Target, a DUF3539 family protein from Cyanophyceae: MSETYLNHPTFGLLSRVCLVDEHRSLFTTLYAQRLFFLIIQSPSGLQFDPITRSDAKMMVENRMRAVKRQGYFDEHDTLQIIYKRTFS

Starting binder, a nanobody: QVQLQESGGGLVQPGGSLRLSCTASESIDDFVSTGWYRQISGKERELVARINTASGRTDYSDSVKGRFTITRDNTKNTVYLQMNSLKRGDTAVYYCNARILILYEPEDIWGQGTQVTVSS

Predicted complex (target, then binder):
């Protein structure tokens, strides 16, 4: 999905952390307590799934491995800094 | 906002050497990458050398491999391009580049450019 920001009806503005795969993206809160959402795009619309910080960390790690295997070095470089800032 | 200052350009004879410096206004440890691009007159800006912040991986264009070396000094927030065995075809404006994160989105920041002229 191309959206960089989404509005959550309860938690306000969310910012995209990274893509997870073709249909799923990881988002986080800007102003509320640090929460993570998996945003799932389907033909029926967007689904906002709350996930733990631990699950979010694993999803970023998995994405980093996938893009490295695929030779997407620019995306991998970006994810390394995201990972450091978000989970360290 | 991040600012980049280049120095070290000038006039040099073929076979000569120059060292370019680029100092950032913020810590380069927080950038995605830093590097050098050049614009040869009448051509589009092209990558010369880049260093990834986290891994230290370097990328060089084929035209400069073995002649140019990118290095960094994180304590001085400075990136260097050592240019050896210069050729007339290296004449260009050289731009420092930093790729940074604004929230979670990568953005490119550019210096003003420094002229390198290789002429006998």
């Amino acid at each position: 999905m191309s959206e960089t920001y989404l509005n959550h009806p309860t938690f306000g503005l969310l910012s995209r952390v990274c893509l997870v795969d073709e249909h799923r993206s990881l988002f986080t809160t800007l102003y509320a307590q640090r929460l993570f959402f998996l945003i799932i795009q389907s033909p029926s619309g967007l689904q906002f799934d709350p996930i733990t910080r631990s699950d979010a960390k694993m999803m970023v790690e998995n994405r980093m491995r996938a893009v490295k295997r695929q030779g997407y070095f620019d995306e991998h470089d970006t994810l390394q800094i995201i990972y450091k800032r978000t989970f360290s | 906002q991040v600012q980049l200052q280049e120095s070290g350009g000038g006039l040099v004879q073929p076979g000569g050497s120059l060292r370019l410096s680029c100092t950032a206004s913020e810590s380069i440890d927080d950038f995605v990458s830093t590097g050098w691009y050049r614009q040869i007159s009448g051509k589009e800006r092209e990558l010369v050398a880049r260093i990834n912040t986290a891994s230290g991986r370097t990328d060089y264009s084929d035209s400069v491999k073995g002649r140019f070396t990118i290095t960094r000094d994180n304590t001085k927030n400075t990136v260097y391009l050592q240019m050896n065995s210069l050729k007339r075809g290296d004449t260009a404006v050289y731009y420092c580049n930093a790729r940074i994160l604004i929230l979670y989105e990568p953005e490119d920041i550019w210096g003003q450019g420094t002229q390198v002229t290789v002429s006998s």

The site has two parts. On a helical face, the target presents acidic Asp74 and Asp77, followed by Thr78, Ile81, Ile82 and Arg85. Beside it lie strand residues Ser15, Arg16, Val17 and Thr28, bordered by loop residues Thr4, Leu30 and Arg34. The nanobody's CDR1 and CDR2 loops meet the helical face, while CDR3 spans both parts.

All structures, and all verdicts on whether binding rises, falls or holds, come from computation rather than measurement. Numbering is sequential along each chain, not by an antibody scheme. Substitutions are always in the binder, and each candidate is compared with the current lead, initially the starting design.

## Candidate 1: positions 55 and 101

Ser55 to Asp is paired with Leu101 to Phe. In CDR2, Ser55 only grazes target Gln80; in CDR3, Leu101 rests against target Ile81, Ile82 and Arg85.

The modelled interface deteriorates sharply, and the starting design remains the lead. No reliable binding arrangement emerges, so there are no new contacts to interpret. The ring may crowd the helix, or the added acid may be unwelcome near the target's aspartates.

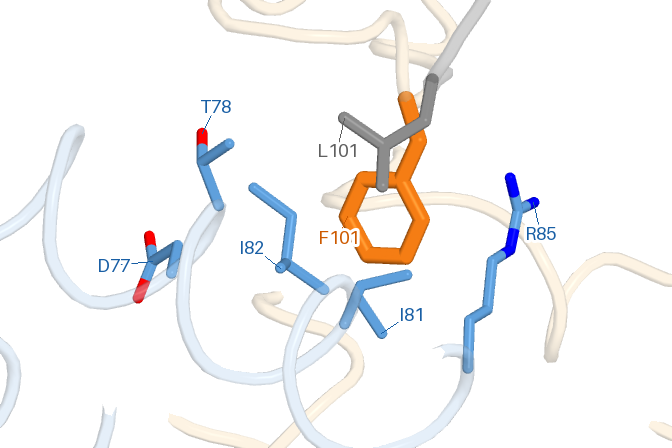
Leu101 to Phe, overlaid on the earlier pose near target Ile81, Ile82 and Arg85, with the old side chain gray, the new one orange and target residues blue. Only one of the repeated predictions is pictured each time, with dashes for its possible hydrogen bonds; the text goes by what most predictions agree on, which may be fewer bonds.

## Candidate 2: positions 54 and 104

The substitutions are Ala54 to His and Tyr104 to Glu. Ala54 touches target Gln80, while Tyr104 lies across target Ser15, Arg16, Val17, Thr28 and Ile82.

Predicted affinity decreases greatly, and the pair is dropped. The binder shifts: His54 keeps Gln80 and makes a backbone hydrogen bond to target Asp77, but Glu104 merely brushes Ile82 and Arg85. A carboxylate is probably a poor replacement for a ring on this partly nonpolar surface.

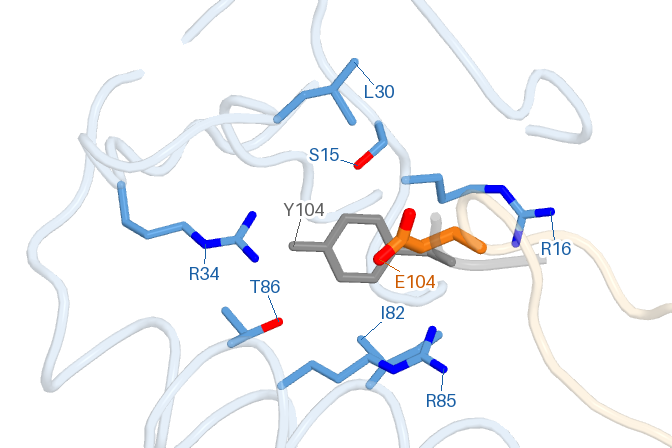
Tyr104 to Glu, with target Ser15, Arg16, Ile82 and Arg85.

## Candidate 3: positions 104 and 105

Tyr104 to Thr comes with Glu105 to Lys. The tyrosine links the target's strands and helix, and Glu105 touches target Thr4 and forms a salt bridge with Arg16.

This combination is computed to be strongly unfavorable, so the lead stands. Thr104 hydrogen-bonds to Ser15 and the Arg16 backbone but no longer reaches Val17, Thr28 or Ile82. Lys105 keeps Thr4 without the salt bridge. Both the lost packing and a positive charge near Arg16 could contribute.

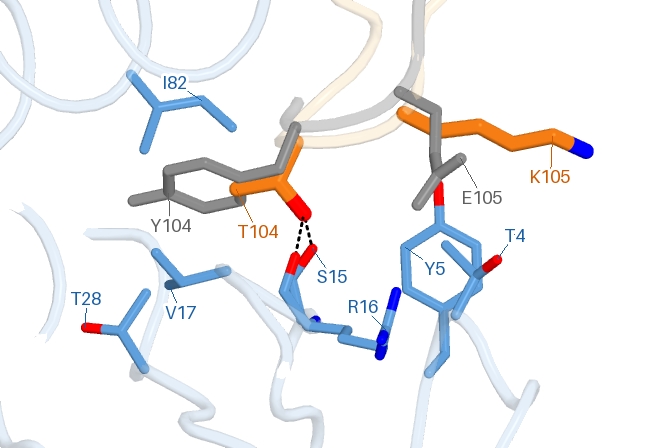
Tyr104 to Thr and Glu105 to Lys, with target Thr4, Ser15, Arg16, Val17 and Ile82.

## Candidate 4: positions 52 and 101

Asn52 to Arg accompanies Leu101 to Val. Asn52, in CDR2, hydrogen-bonds to target Asp77, and Leu101 covers target Ile81, Ile82 and Arg85.

The modelled interaction gets stronger, and this candidate becomes the current lead. Arg52 forms salt bridges with both Asp74 and Asp77, while binder Arg50 gives up its bridge to Asp74. Val101 packs against Ile81 and gains a backbone hydrogen bond to Arg85. Better charge pairing and a closer approach to the helix are both plausible, but their shares cannot be separated.

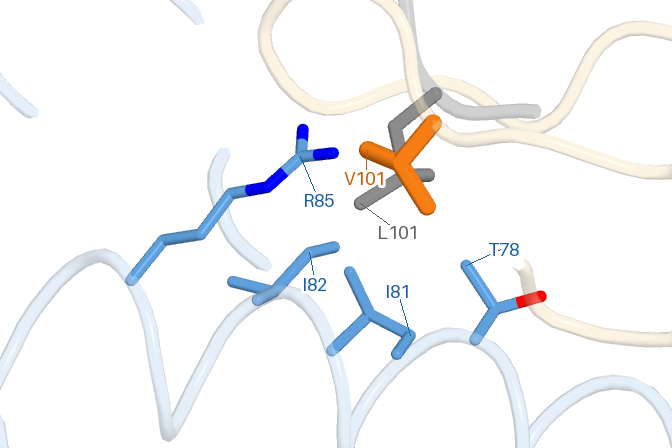
Leu101 to Val, with target Thr78, Ile81, Ile82 and Arg85.

## Candidate 5: positions 52 and 106

Arg52 to Phe is tried with Pro106 to Glu. Arg52 bridges the two target aspartates, and Pro106, in CDR3, sits against target Thr78.

Predicted affinity is about unchanged, and neither substitution is kept. Phe52 lies against Asp77 without any charge pairing. Glu106 hydrogen-bonds to Thr78, and binder Ser55 to Asp77, which may compensate for the missing salt bridges.

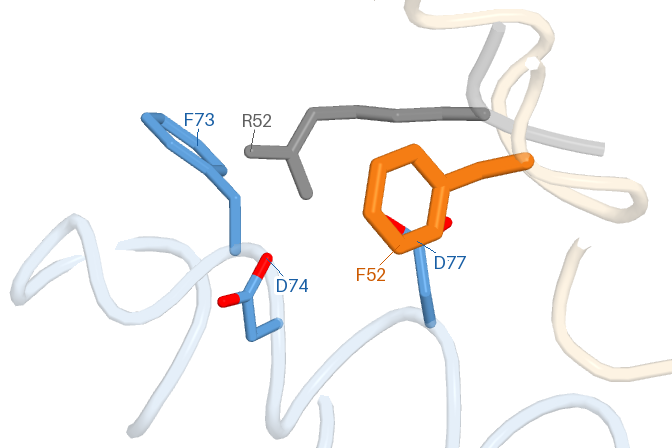
Arg52 to Phe, with target Phe73, Asp74 and Asp77.

## Candidate 6: positions 58 and 106

Thr58 to Ala joins Pro106 to Ala. Thr58, in CDR2, has no persistent contact with the target; Pro106 touches target Thr78.

The modelled interface improves, and both alanines are carried forward. Ala58 stays clear of the target and Ala106 still meets Thr78. Elsewhere, binder Val32 regains target Ile81, binder Arg99 reaches Asp74, and Arg52 trades its Asp74 bridge for packing against Phe73. Removing proline's backbone constraint may let CDR3 settle differently, although an indirect effect of Ala58 is also possible.

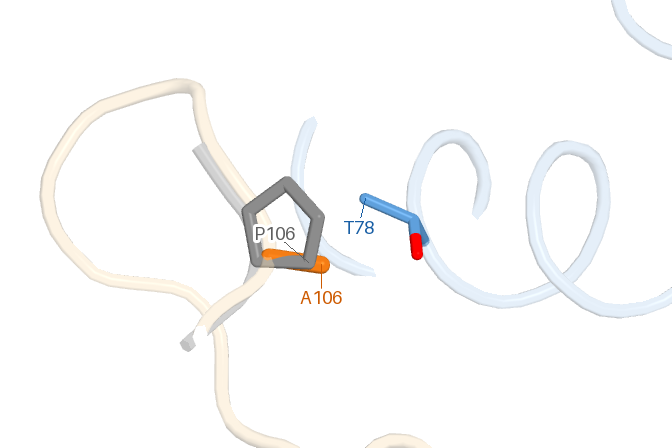
Pro106 to Ala, beside target Thr78.

## Candidate 7: positions 103 and 104

The pair is Leu103 to Ile and Tyr104 to Phe. In the current lead, Leu103 touches target Leu30. Tyr104 contacts target Ser15, Val17, Thr28, Leu30 and Ile82, and hydrogen-bonds to Arg34.

The modelled interaction holds roughly steady, leaving the lead in place. Ile103 makes only glancing contacts. Phe104 loses the hydrogen bond but preserves most of the packing, and binder Glu105 recovers a salt bridge with Arg16. The ring appears to matter more than its hydroxyl.

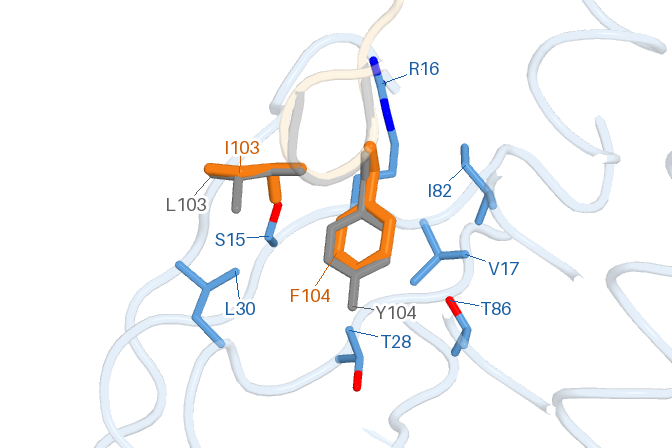
Tyr104 to Phe and Leu103 to Ile, with target Ser15, Val17, Thr28, Leu30 and Ile82.

## Candidate 8: positions 30 and 106

Asp30 to Tyr is combined with Ala106 to Lys. Asp30, in CDR1, lightly touches target Ile81 and Arg85, and Ala106 rests on target Thr78.

Predicted affinity falls steeply, and the candidate is set aside. Tyr30 packs against target Lys84, and Lys106 forms a salt bridge with Asp74, yet binder Arg99 loses Asp74 and Val101 loses Thr78. The new contacts may come at the expense of better ones. Removing an acid near Lys84 and Arg85 could also be costly.

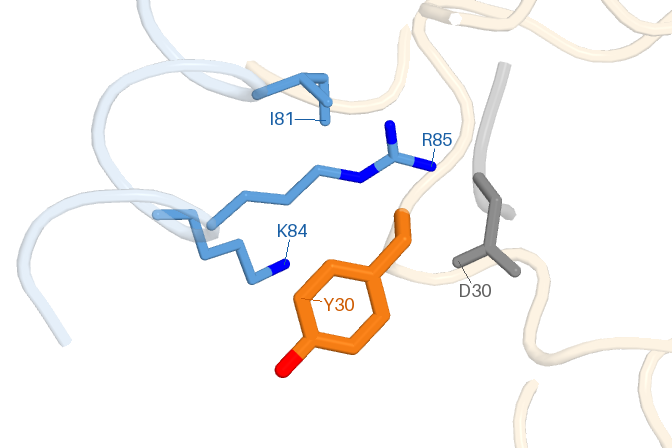
Asp30 to Tyr, with target Ile81, Lys84 and Arg85.

## Candidate 9: positions 53 and 105

Thr53 to Val is made alongside Glu105 to Gln. Thr53, in CDR2, has no lasting target contact in the current lead, while Glu105 touches and hydrogen-bonds to target Thr4.

The change is computed to be favorable, making this the new lead. Val53 remains out of contact. Gln105 keeps its packing on Thr4 and hydrogen-bonds to the backbone of target Arg16. An amide can donate a hydrogen bond where a carboxylate cannot, which may explain the gain, though Val53 could help by shaping its loop.

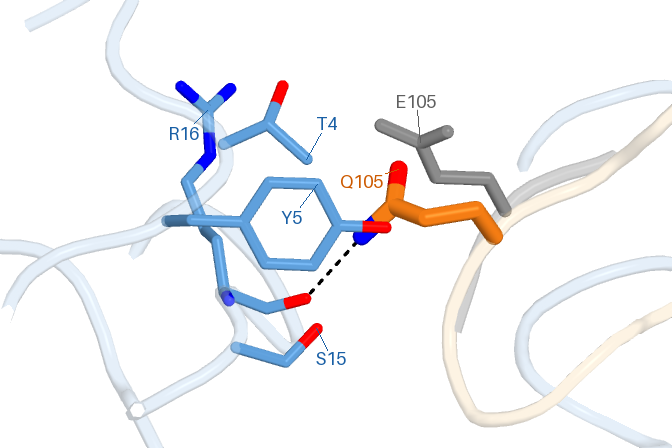
Glu105 to Gln, with target Thr4, Tyr5, Ser15 and Arg16.

## Candidate 10: positions 52 and 101

Arg52 to Ser goes with Val101 to Arg. Arg52 engages target Phe73 and Asp77. Val101 now nestles among target Thr78, Ile81 and Ile82, with its backbone hydrogen bond to Arg85.

The modelled interaction gets much weaker, and the lead is retained. No dependable pose is found. Serine cannot supply the salt bridge, and arginine would put a long, charged side chain on a nonpolar patch beside Arg85; either could be responsible.

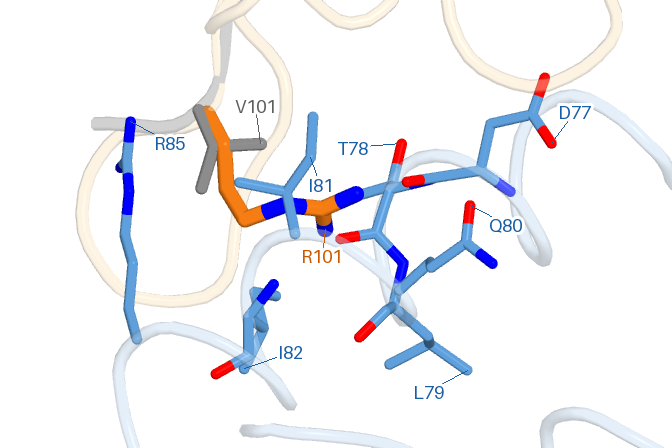
Val101 to Arg, overlaid on the earlier pose near target Thr78, Ile81, Ile82 and Arg85.

## Candidate 11: positions 54 and 103

Ala54 to Arg is coupled with Leu103 to Met. Ala54 now barely reaches target Gln80, and Leu103 leans on target Leu30.

The pair is computed to be essentially neutral and is not adopted. Arg54 hydrogen-bonds to Gln80 but approaches the like charge of target Lys84, so gain and penalty may cancel. Met103 contacts target Leu30 and Tyr31, suggesting that this position accepts more than one hydrophobic shape.

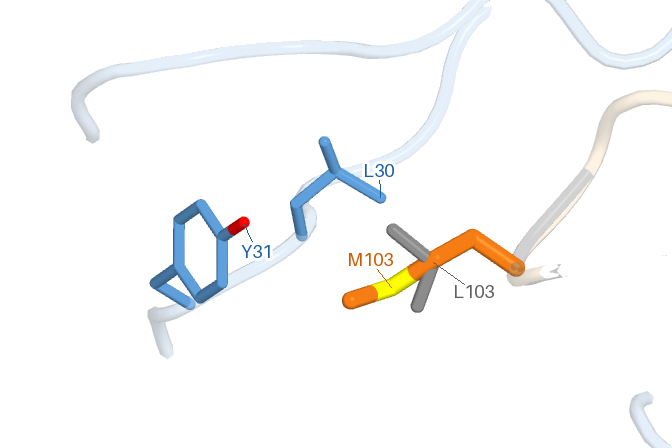
Leu103 to Met, with target Leu30 and Tyr31.

## Candidate 12: positions 52 and 101

Arg52 to Asn and Val101 to Leu restore two starting residues. They replace the arginine on target Phe73 and Asp77 and the valine on target Thr78, Ile81 and Ile82.

Predicted affinity decreases markedly, so arginine and valine stay. Asn52 simply touches Asp77. Leu101 keeps both isoleucines and the backbone bond to Arg85 but loses Thr78. Binder Arg50 and Arg57 pick up salt bridges to the target aspartates, apparently without making up the difference. This supports the Arg52 and Val101 pairing without showing which member matters more.

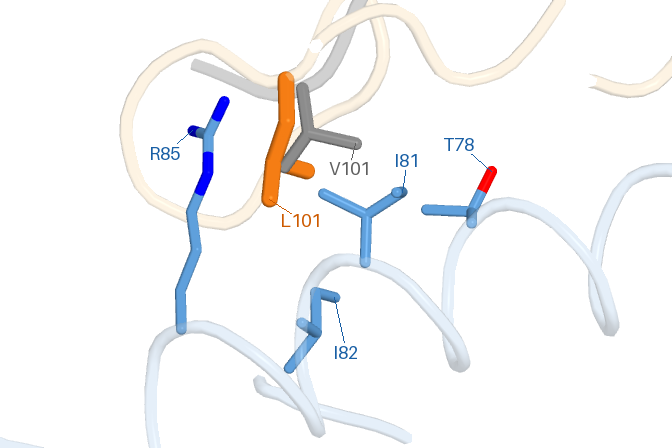
Val101 to Leu, with target Thr78, Ile81, Ile82 and Arg85.

## Candidate 13: positions 30 and 101

Here the substitutions are Asp30 to Trp and Val101 to Gln. Asp30 skims target Ile81 and Arg85, while Val101 covers the patch formed by target Thr78, Ile81 and Ile82.

The modelled interface deteriorates severely, and both are discarded. With no credible pose to inspect, the cause is uncertain. A polar amide may suit the isoleucines poorly, and tryptophan adds bulk while removing a charge complementary to Arg85.

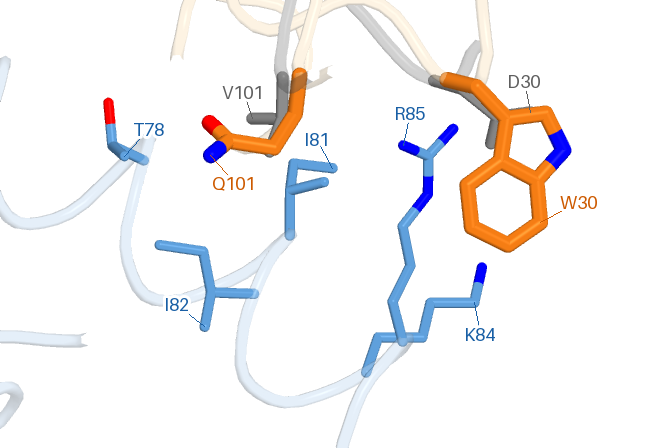
Val101 to Gln and Asp30 to Trp, with target Thr78, Ile81, Ile82, Lys84 and Arg85.

## Candidate 14: positions 52 and 99

Arg52 to Phe returns, this time with Arg99 to Tyr. In the current lead, Arg52 forms a salt bridge with target Asp77, and Arg99, in CDR3, forms one with target Asp74.

The modelled interaction weakens, and the lead keeps both arginines. Phe52 hardly touches the aspartates, Tyr99 only brushes target Thr78, and binder Val32 loses Ile81. Phe52 was tolerated in candidate 5, so the loss may reflect removing both positive partners without compensating hydrogen bonds.

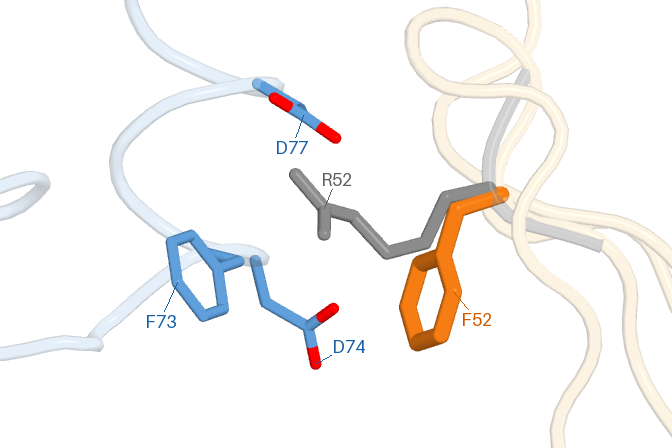
Arg52 to Phe, with target Phe73, Asp74 and Asp77.

## Candidate 15: positions 31 and 99

Phe31 to His is paired with Arg99 to Pro. Phe31, in CDR1, has a marginal contact with target Ile81, and Arg99 pairs with target Asp74.

The result is computed to be unfavorable and is not carried forward. His31 remains peripheral, and Pro99 makes no steady contact. Binder Arg50 takes over Asp74, but Val32 loses target Thr78 and Ile81. As in candidate 14, replacing Arg99 coincides with poorer packing by Val32, so this arginine may also help seat the binder.

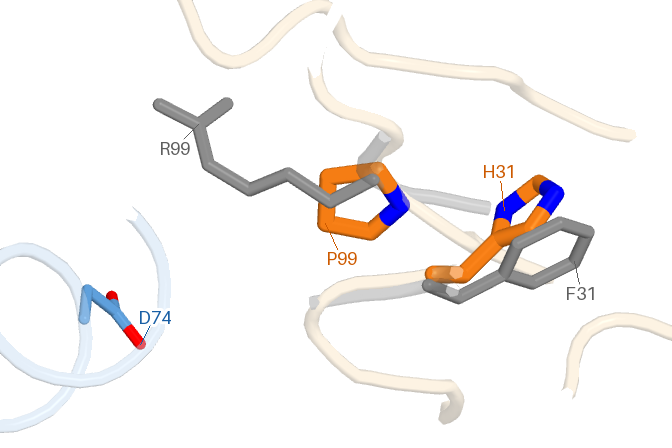
Arg99 to Pro and Phe31 to His, with target Asp74.

## Candidate 16: positions 54 and 104

Ala54 to Ser accompanies Tyr104 to Phe. Ala54 is just within reach of target Gln80; Tyr104 spans the strands and Ile82 of the target and hydrogen-bonds to Arg34.

Predicted affinity stays about level, and so the lead is unchanged. Ser54 adds a hydrogen bond to target Asp77. Phe104 packs against Val17, Thr28, Leu30, Arg34 and Ile82. Together with candidate 7, this suggests that the hydroxyl is dispensable when the ring remains.

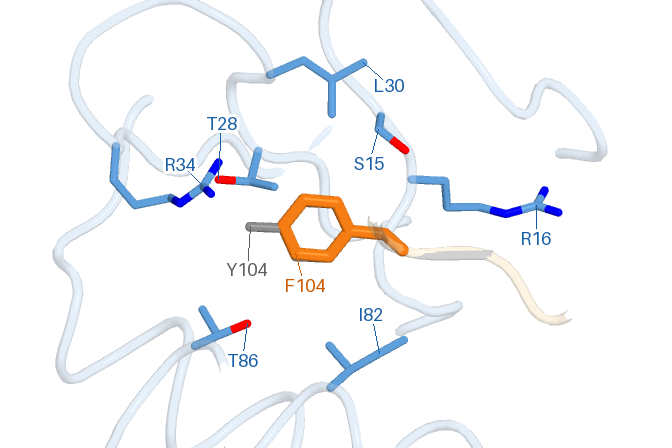
Tyr104 to Phe, with target Thr28, Leu30, Arg34 and Ile82.

## Candidate 17: positions 30 and 104

Asp30 to Glu is tried with Tyr104 to Arg. Asp30 sits at the fringe of target Ile81 and Arg85, and Tyr104 makes its broad contact beside target Arg34.

A large decrease in predicted affinity rules the pair out. Glu30 gains a salt bridge with Arg85. Arg104 hydrogen-bonds to target Ser15 and keeps Val17 and Ile82, but loses Thr28 and Leu30 and brings its charge close to Arg34. Binder Arg99 also leaves Asp74. Repulsion and lost aromatic packing are likely causes, although Glu30 is not tested alone.

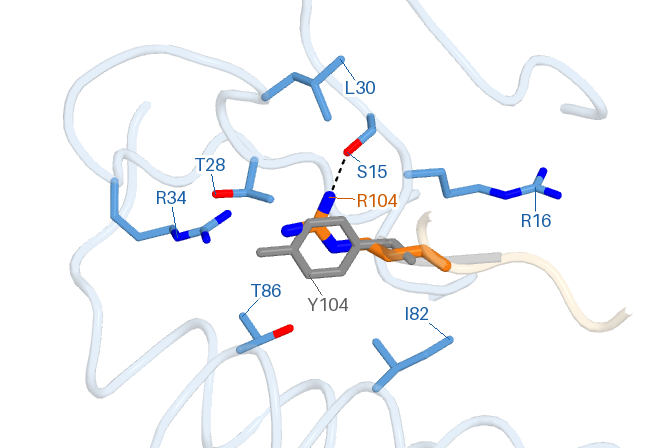
Tyr104 to Arg, with target Ser15, Thr28, Leu30, Arg34 and Ile82.

## Candidate 18: positions 52 and 105

Arg52 to Asn is combined with Gln105 to Glu. Arg52 holds target Phe73 and Asp77, while Gln105 touches target Thr4 and bonds to the Arg16 backbone.

The modelled interface deteriorates substantially, and neither reversion is kept. Asn52 scarcely meets the aspartates, and binder Arg99 loses Asp74 as well. Glu105 hydrogen-bonds to Thr4 instead of the Arg16 backbone. Val101 is present this time, so valine by itself does not seem to secure the interface.

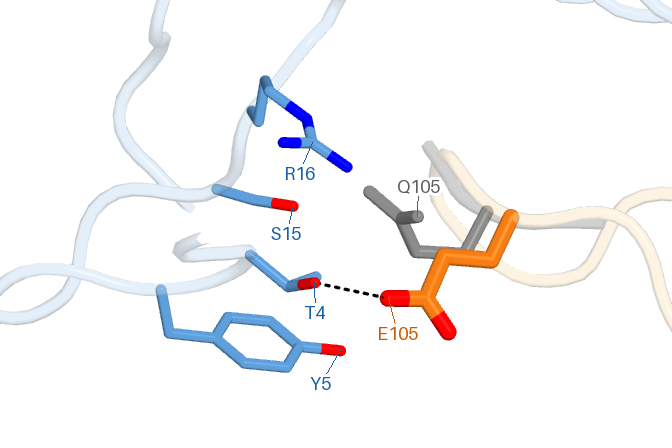
Gln105 to Glu, with target Thr4, Tyr5, Ser15 and Arg16.

## The best design and what the target asks for

Candidate 9 is the overall best. It carries Asn52 to Arg, Thr53 to Val, Thr58 to Ala, Leu101 to Val, Glu105 to Gln and Pro106 to Ala. Its interface is modelled with confidence, and its predicted affinity is far above that of the starting design.

Its sequence is: QVQLQESGGGLVQPGGSLRLSCTASESIDDFVSTGWYRQISGKERELVARIRVASGRADYSDSVKGRFTITRDNTKNTVYLQMNSLKRGDTAVYYCNARIVILYQAEDIWGQGTQVTVSS

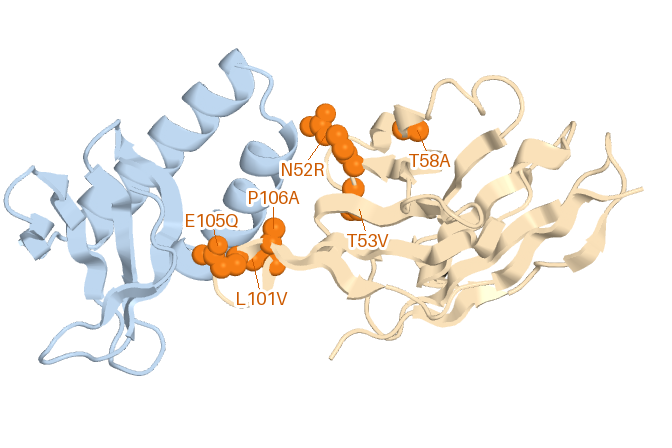
The whole final complex, with the target pale blue, the binder pale orange and the side chains that differ from the start as orange spheres.

The predictions favor positive charge opposite the target's acidic pair, with binder Arg52 on Asp77 and Arg99 on Asp74. Further along the helix they favor compact nonpolar side chains: binder Val32 and Val101 against Thr78 and Ile81, with Val101 also reaching Ile82, and Ala106 beside Thr78. Toward the target's strands and loops, they favor an aromatic ring at binder position 104, either Tyr or Phe, a hydrophobic residue at 103, and a neutral amide at 105 that can bond to the Arg16 backbone.

The modelled interface fares badly in candidates with larger or polar residues at 101, small or charged residues at 104, or no arginine at 99. Binder Asp30 is also best left alone, since every candidate replacing it falls far behind. Because substitutions always come in pairs, these preferences are inferences, firmest where several candidates agree. Throughout, the predictions give little reward for an extra hydrogen bond or salt bridge when the central packing or charge pairing is lost.